Designing an antibody Fv against an archaeal PRC-barrel domain-containing protein

Target sequence: MAVFANEVMGRDVVDSHNEKLGEITDLIIDKLSGSVTQIVVVLEGNLDPTLLPWDYRDGRMMIPIDDVARISNRIHLRK

Starting antibody: VH: QVQLVESGGVVVQPGGSLRLSCAASGFTFDDHFMHWVRQAPGKGLEWVSLISDDGTKKHYSDSVKGRFTISRDNSKNSLYLQMNSLRTEDTALYYCAKAGLRLIYLTDMDAWGQGTLVTVSS VL: QSVLTQPPSASGTPGQRVTISCSGSSADLAKANFNWYQHLPGTAPKLLIYSNNKRPSGVPDRFSGSKSGTSASLAISGLQSEDEADYYCAAWVPGIGVVFGGGTKLTVL

Predicted starting complex, target first:
Amino acid sequence: MAVFANEVMGRDVVDSHNEKLGEITDLIIDKLSGSVTQIVVVLEGNLDPTLLPWDYRDGRMMIPIDDVARISNRIHLRK
Amino acid sequence: QVQLVESGGVVVQPGGSLRLSCAASGFTFDDHFMHWVRQAPGKGLEWVSLISDDGTKKHYSDSVKGRFTISRDNSKNSLYLQMNSLRTEDTALYYCAKAGLRLIYLTDMDAWGQGTLVTVSS
Amino acid sequence: QSVLTQPPSASGTPGQRVTISCSGSSADLAKANFNWYQHLPGTAPKLLIYSNNKRPSGVPDRFSGSKSGTSASLAISGLQSEDEADYYCAAWVPGIGVVFGGGTKLTVL
């Protein structure tokens, strides 16, 4: 099934135990292929990005799309 | 049941080196961040170091940075602490501790070993 | 100089409610999650409270935690003789790592 990108913005991003990591704020699209390659997540204020396995820049975490397990009313990560 | 068994604590002289080991069982070792925590005689708990589940991220307290190296071998379910340039203030009971699975609680030490005693004495 | 300050001792009688404070000195603790550990002499430490106020499986509900600003509190209701132990608060502080409080020795009278 498919969903519009603007409907996904602001949804909770959760780990495999349904614990909230943050909220999706953007998508990264590869200009050459047109594919979504990453989601952009603003982390919960109590998380230290240096402990997480993803790139963090300017207050935003870049999570590879391959680490997304499914999209519901929340975005579920594989981990 | 989760078990963590530390070993390698002995008496050493100041300036010496020592490697501690922690054998893990009863859980999927490579899914968890791991910690070392120590307690000097008559003192409280002091965090020493952590290592990520895949070993690529390591953090150290300022008191040991540059002297201690944390490592792990996920194929052997083992955590290590290499201690160099030992000082008398490094005398302590050294605990191995397991973090939980949740990405938001990687510093929640939900299982601990009984510790191994390191004595740094002339 | 401690980032987390606890009273060095506390006491109560069986059945009473006791609280142990953990006062943070860093503004970074306003967003932190606090843990509490119970340490009985001669045993491994035990996680008692995580995420400020949550209990792991097997911890009785007479133990409770709370947070206010940069400080945390552990409450023990229905105090029992086996609760005599050292209690440590802890938090992750960015740039430092895990910080423990100095510990509180609880005596059950």

The site consists mostly of target loops, bearing Asp15, His17, Glu19, Gly45 to Asp48, Leu52 to Trp54 and Lys79, together with helical Thr50 and Leu51 and the strand residue Leu21. Numbering is sequential along each chain, and antibody residues are marked heavy-chain or light-chain. All structures and binding outcomes here are computed predictions, with no measurements behind them. Each design is compared with the parent sequence, the best one so far.

Design 1. What happens when heavy-chain p.Lys57Leu, p.Arg102Met and p.Leu103Gly are combined? Prediction: binding is reduced. In the parent sequence, heavy-chain Lys57 in CDR-H2 lies against target Leu51 and Leu52 and hydrogen-bonds to the Leu52 backbone. In CDR-H3, heavy-chain Arg102 meets target His17 and Glu19, while heavy-chain Leu103 touches target Asp15, Leu21, Leu52 and Trp54, its backbone bonding to Asp15. The variant cannot be placed reliably, so lost hydrophobic contact is only a plausible explanation.

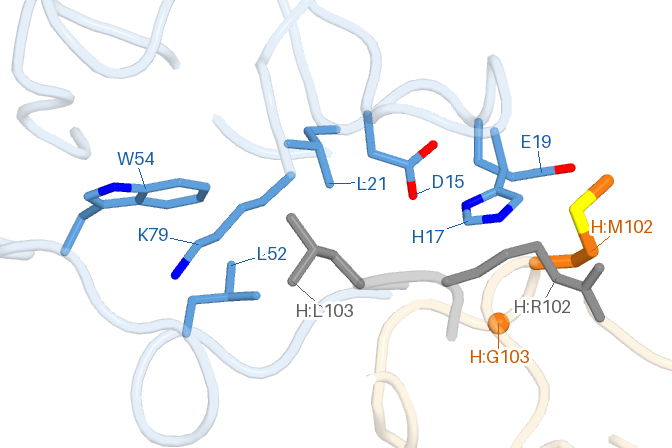
Heavy-chain p.Arg102Met and p.Leu103Gly near target Asp15, His17, Leu21 and Trp54, with old side chains gray, new ones orange and target residues blue. The close-ups each come from a single predicted structure, whose polar contacts are dashed; only those that persist from model to model count as bonds in the text.

Design 2. How do heavy-chain p.Lys57Trp, p.Leu101Ser and p.Leu103Lys fare together? Prediction: the modelled interaction gets weaker. Heavy-chain Leu101, in CDR-H3, originally rests on target His17, but the new arrangement is too uncertain to interpret. Lysine at heavy-chain 103 may suit its hydrophobic neighbors poorly, although no change is isolated.

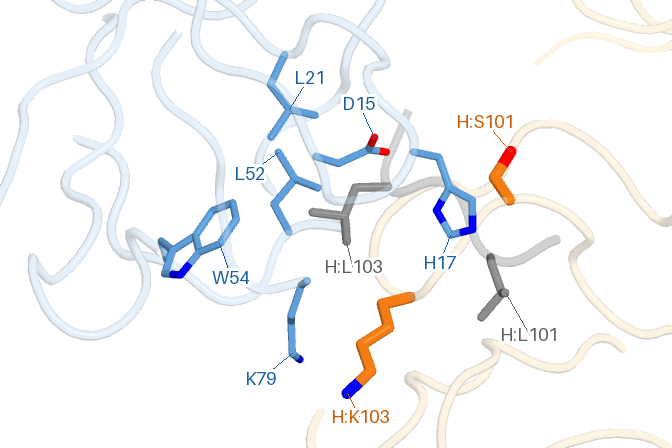
Heavy-chain p.Leu103Lys and p.Leu101Ser, overlaid on the parent's pose, near target His17, Leu21, Leu52 and Trp54.

Design 3. What about heavy-chain p.Leu101Ser with light-chain p.Asn33Asp and p.Pro94Ile? Prediction: binding is greatly improved, and this becomes the parent sequence. In CDR-L3, light-chain Ile94 packs against target Asp48, which proline only grazed. In CDR-L1, light-chain Asp33 keeps the hydrogen bond to target Asn46. Heavy-chain His59 gains a bond to target Thr50, while heavy-chain Ser101, Arg102 and Leu103 let go of target His17, Glu19 and Asp15, respectively. The added packing may contribute, but credit belongs to the changes as a set.

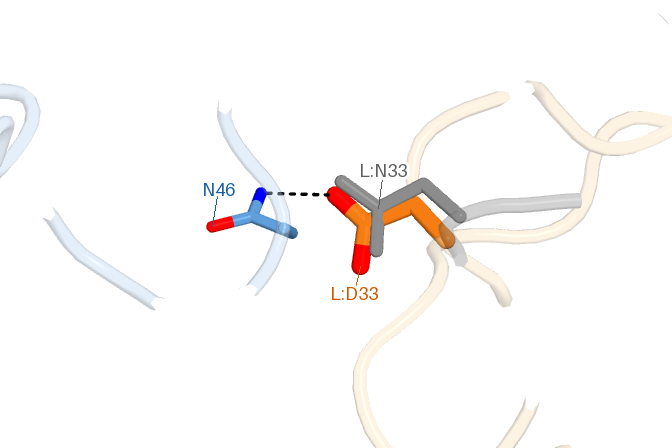
Light-chain p.Asn33Asp beside target Asn46.

Design 4. What does light-chain p.Gly95Val do in CDR-L3? Prediction: it is expected to hurt. Glycine and valine both merely brush target Asp48, so the contacts offer no explanation. Perhaps the loop needs a backbone shape that glycine adopts more easily.

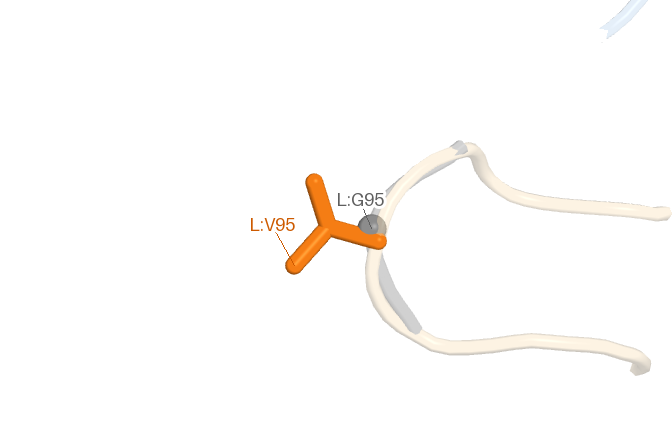
Light-chain p.Gly95Val, with no target residue near enough to draw.

Design 5. Does heavy-chain p.Arg102Leu matter? Prediction: the change is computed to be unfavorable. Leucine leans on target His17 just as arginine does. A purely hydrophobic side chain may be a poor match for this polar, acidic patch.

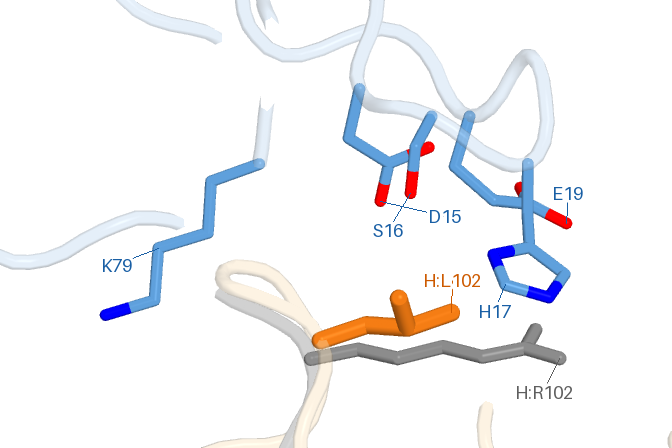
Heavy-chain p.Arg102Leu near target Asp15, His17 and Glu19.

Design 6. What follows from heavy-chain p.Leu50Phe in CDR-H2? Prediction: the modelled interaction gets much weaker. The original leucine sits against target Leu51, and with phenylalanine no dependable pose emerges. Both are hydrophobic, so the likely problem is the size or shape of the ring.

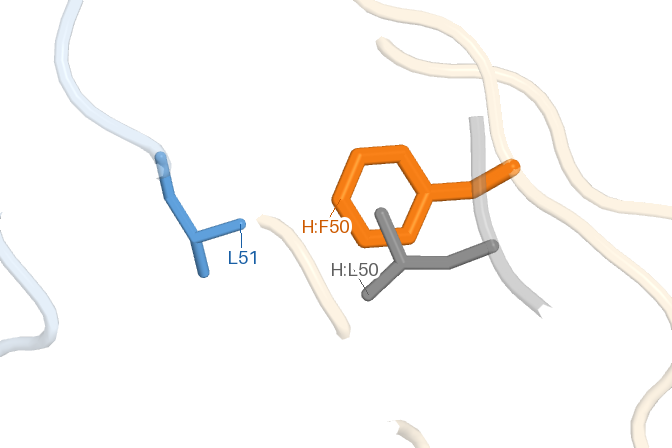
Heavy-chain p.Leu50Phe beside target Leu51.

Design 7. How does heavy-chain p.Arg102Ser compare? Prediction: binding is improved, and the change is carried forward. Serine stays against target His17 and adds a hydrogen bond to target Asp15. Its neighbors engage too: heavy-chain Ser101 bonds to His17, and heavy-chain Leu103 recovers its packing and backbone bond with Asp15, although heavy-chain His59 loses its bond to target Thr50. A small hydroxyl side chain seems to let the loop settle against the target.

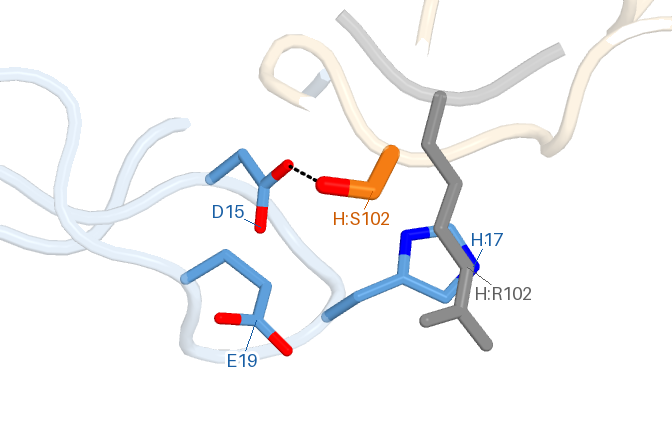
Heavy-chain p.Arg102Ser near target Asp15, His17 and Glu19.

Design 8. What is the effect of heavy-chain p.Lys57Arg? Prediction: binding is essentially unchanged, so lysine stays. Arginine preserves the contacts with target Leu51 and Leu52, including the bond to the Leu52 backbone, and also reaches target Pro53. The bond from heavy-chain His59 to target Thr50 returns. Either long, basic side chain apparently serves, and the extra contacts bring no clear gain.

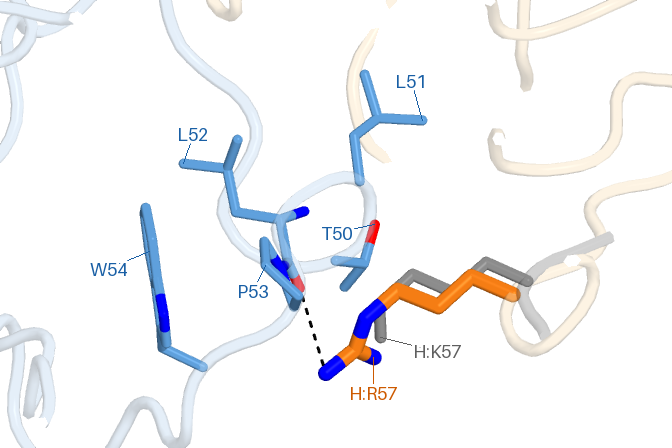
Heavy-chain p.Lys57Arg along target Leu51, Leu52 and Pro53.

Design 9. Where do heavy-chain p.Phe33Leu and p.Asp53Ile, with light-chain p.Lys31Arg, lead? Prediction: binding is sharply reduced. In CDR-H1, heavy-chain Leu33 hardly reaches target Leu51, which phenylalanine covered. In CDR-H2, heavy-chain Ile53 cannot make aspartate's salt bridge to target Lys79. Light-chain Arg31 only skims target Gly45 and Asn46, where lysine rested on Gly45. Packing also lapses between heavy-chain His59 and target Leu51, and between light-chain Asp33 and target Asn46. New hydrogen bonds to target Thr50 and the Trp54 backbone apparently cannot offset this widespread loosening.

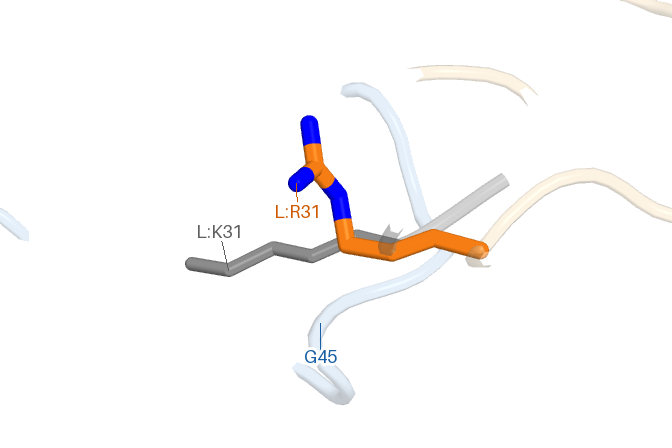
Light-chain p.Lys31Arg beside target Gly45.

Design 10. What if CDR-H3 takes heavy-chain p.Ser102Phe, p.Leu103Ile and p.Tyr105Phe? Prediction: the combination is computed to be strongly unfavorable. Heavy-chain Phe102 touches target His17 but lacks serine's bond to target Asp15. Heavy-chain Ile103 keeps target Leu21, Leu52 and Trp54 but loses Asp15 and Lys79, and heavy-chain Phe105 leaves target Glu19. Heavy-chain Ser101 and Ile104 also release target His17 and Leu47, respectively. Disruption of the loop's hydrogen bonds probably outweighs the gains, which include a salt bridge from light-chain Lys54 to target Glu19.

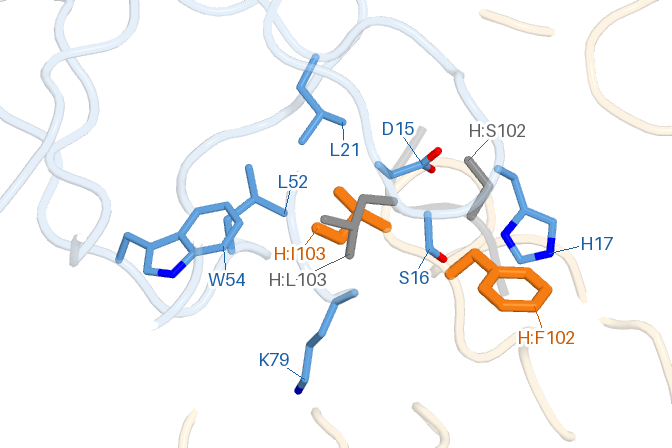
Heavy-chain p.Leu103Ile and p.Ser102Phe near target Asp15, His17, Leu21, Leu52 and Trp54.

Design 11. How does the interface respond to heavy-chain p.Leu50Ala? Prediction: the modelled interaction gets weaker. Alanine no longer holds contact with target Leu51, though heavy-chain His59 regains its bond to target Thr50. Taken with the phenylalanine result, this suggests a space that leucine fills, alanine leaves partly empty and a ring crowds.

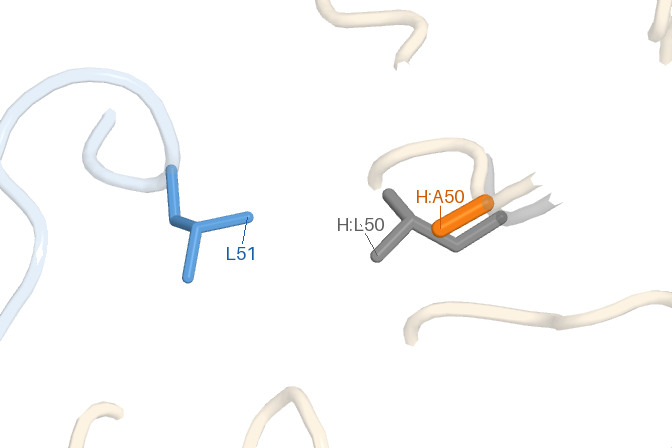
Heavy-chain p.Leu50Ala beside target Leu51.

Design 12. What comes of heavy-chain p.Ser102Tyr and p.Thr107Val plus light-chain p.Lys31Tyr? Prediction: together they are expected to hurt considerably. Heavy-chain Tyr102 hydrogen-bonds to target His17 in place of serine's bond to target Asp15. Heavy-chain Ser101 loses its bond to His17, as does heavy-chain Lys57 to the target Leu52 backbone. Heavy-chain 107, in CDR-H3, still just grazes target Leu51, and light-chain 31 still rests on target Gly45. Bulk at heavy-chain 102 is a suspect, but this design cannot single it out.

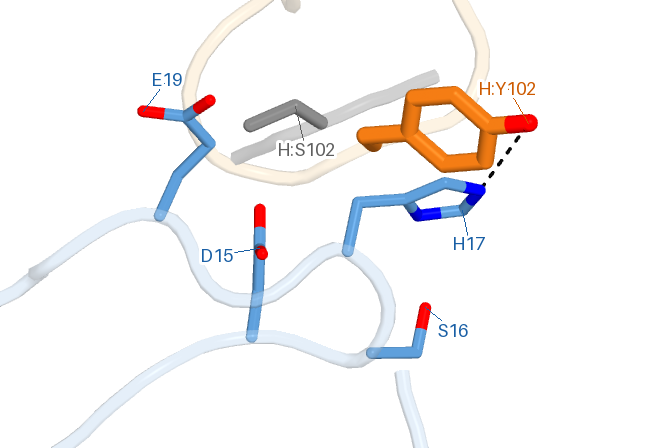
Heavy-chain p.Ser102Tyr near target Asp15, His17 and Glu19.

Design 13. What does heavy-chain p.Ser102Lys do beside the acidic residues? Prediction: binding is greatly reduced. Lysine keeps contact with target His17 and forms a salt bridge with target Glu19, but the bond to target Asp15 disappears, along with that from heavy-chain Ser101 to His17. The short-range hydrogen bonds appear to be worth more than a charge pair on a long, flexible side chain.

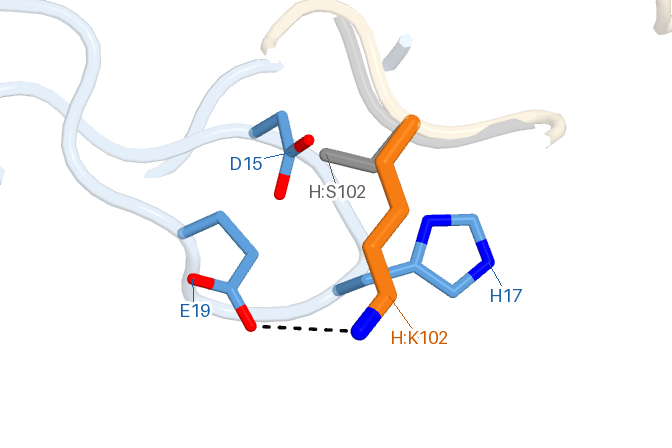
Heavy-chain p.Ser102Lys near target Asp15, His17 and Glu19.

Design 14. Does light-chain p.Pro56Ala, in CDR-L2, make a difference? Prediction: binding is about the same, and proline is retained. Neither residue maintains contact with the target, which fits a neutral result.

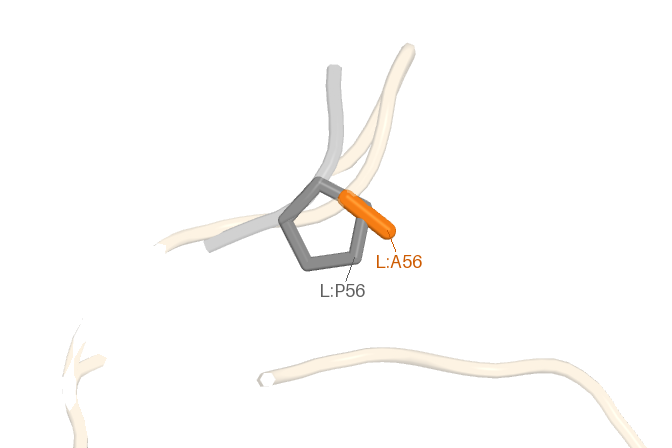
Light-chain p.Pro56Ala, with no target residue within drawing range.

Design 15. What results from heavy-chain p.Tyr105His? Prediction: the modelled interaction gets stronger, giving a new parent sequence. Tyrosine packs against target Glu19, whereas histidine scarcely touches it, so the contacts do not account for the gain. A smaller polar ring may simply be easier to accommodate near the carboxylate.

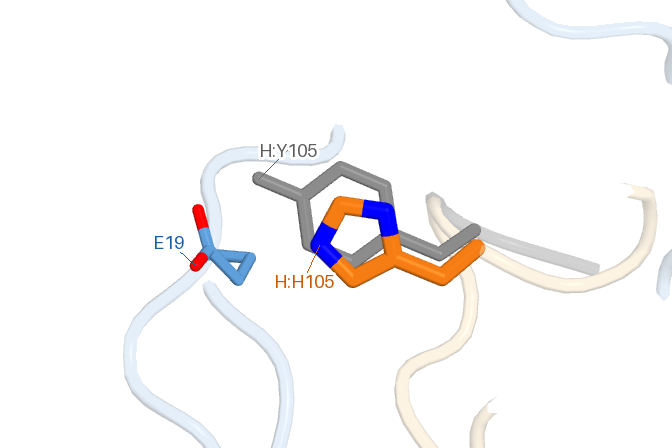
Heavy-chain p.Tyr105His beside target Glu19.

Design 16. How does heavy-chain p.Lys57Arg behave in this background? Prediction: binding is again effectively unchanged, and lysine stays. Lysine lies along target Thr50, Leu51 and Leu52, bonding to the Leu52 backbone. Arginine bonds to the Leu51 backbone instead and lies on Leu52 and Pro53, seemingly an even trade.

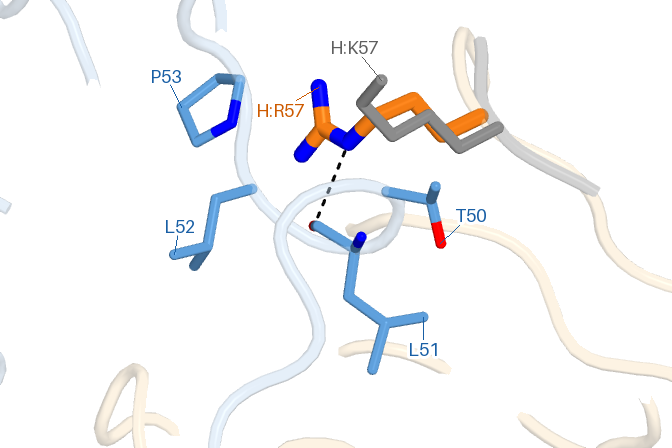
Heavy-chain p.Lys57Arg along target Thr50, Leu51, Leu52 and Pro53.

The best overall is design 15, which carries heavy-chain p.Leu101Ser, p.Arg102Ser and p.Tyr105His with light-chain p.Asn33Asp and p.Pro94Ile. Its interface is modelled with confidence, and its predicted binding is far better than that of the starting antibody.

Final antibody: VH: QVQLVESGGVVVQPGGSLRLSCAASGFTFDDHFMHWVRQAPGKGLEWVSLISDDGTKKHYSDSVKGRFTISRDNSKNSLYLQMNSLRTEDTALYYCAKAGSSLIHLTDMDAWGQGTLVTVSS VL: QSVLTQPPSASGTPGQRVTISCSGSSADLAKADFNWYQHLPGTAPKLLIYSNNKRPSGVPDRFSGSKSGTSASLAISGLQSEDEADYYCAAWVIGIGVVFGGGTKLTVL

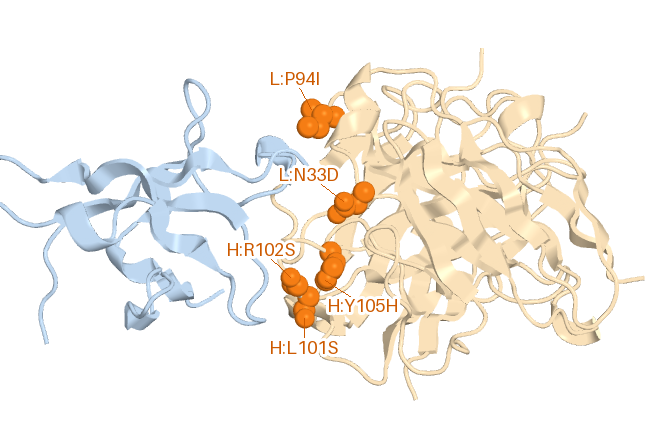
The whole final complex, with the target pale blue, the antibody pale orange and side chains that differ from the start as orange spheres.

So what does this target want? The predictions favor hydrophobic cover for target Leu51, supplied by heavy-chain Phe33, Leu50 and Leu106 and light-chain Trp92, with a medium-sized side chain at heavy-chain 50. Heavy-chain Leu103 lies against target Leu21, Leu52 and Trp54, and heavy-chain Ile104 against Glu19 and Leu47. Lysine or arginine at heavy-chain 57 can bond to the target backbone nearby.

At target Asp15 and His17, they favor small hydrogen-bonding residues, heavy-chain Ser102 above all, supported by Ser101 and the Leu103 backbone. Histidine is preferred to tyrosine at heavy-chain 105. Light-chain Asp33 bonds to target Asn46, while light-chain Trp92 and Ile94 meet target Asp48, though Asp33 and Ile94 are never tested alone.

The predictions argue against long or bulky side chains at heavy-chain 102, even one that gains a salt bridge, and against phenylalanine or alanine at heavy-chain 50 and valine at light-chain 95. Replacing heavy-chain Leu103 also looks risky, although that evidence comes only from combined changes.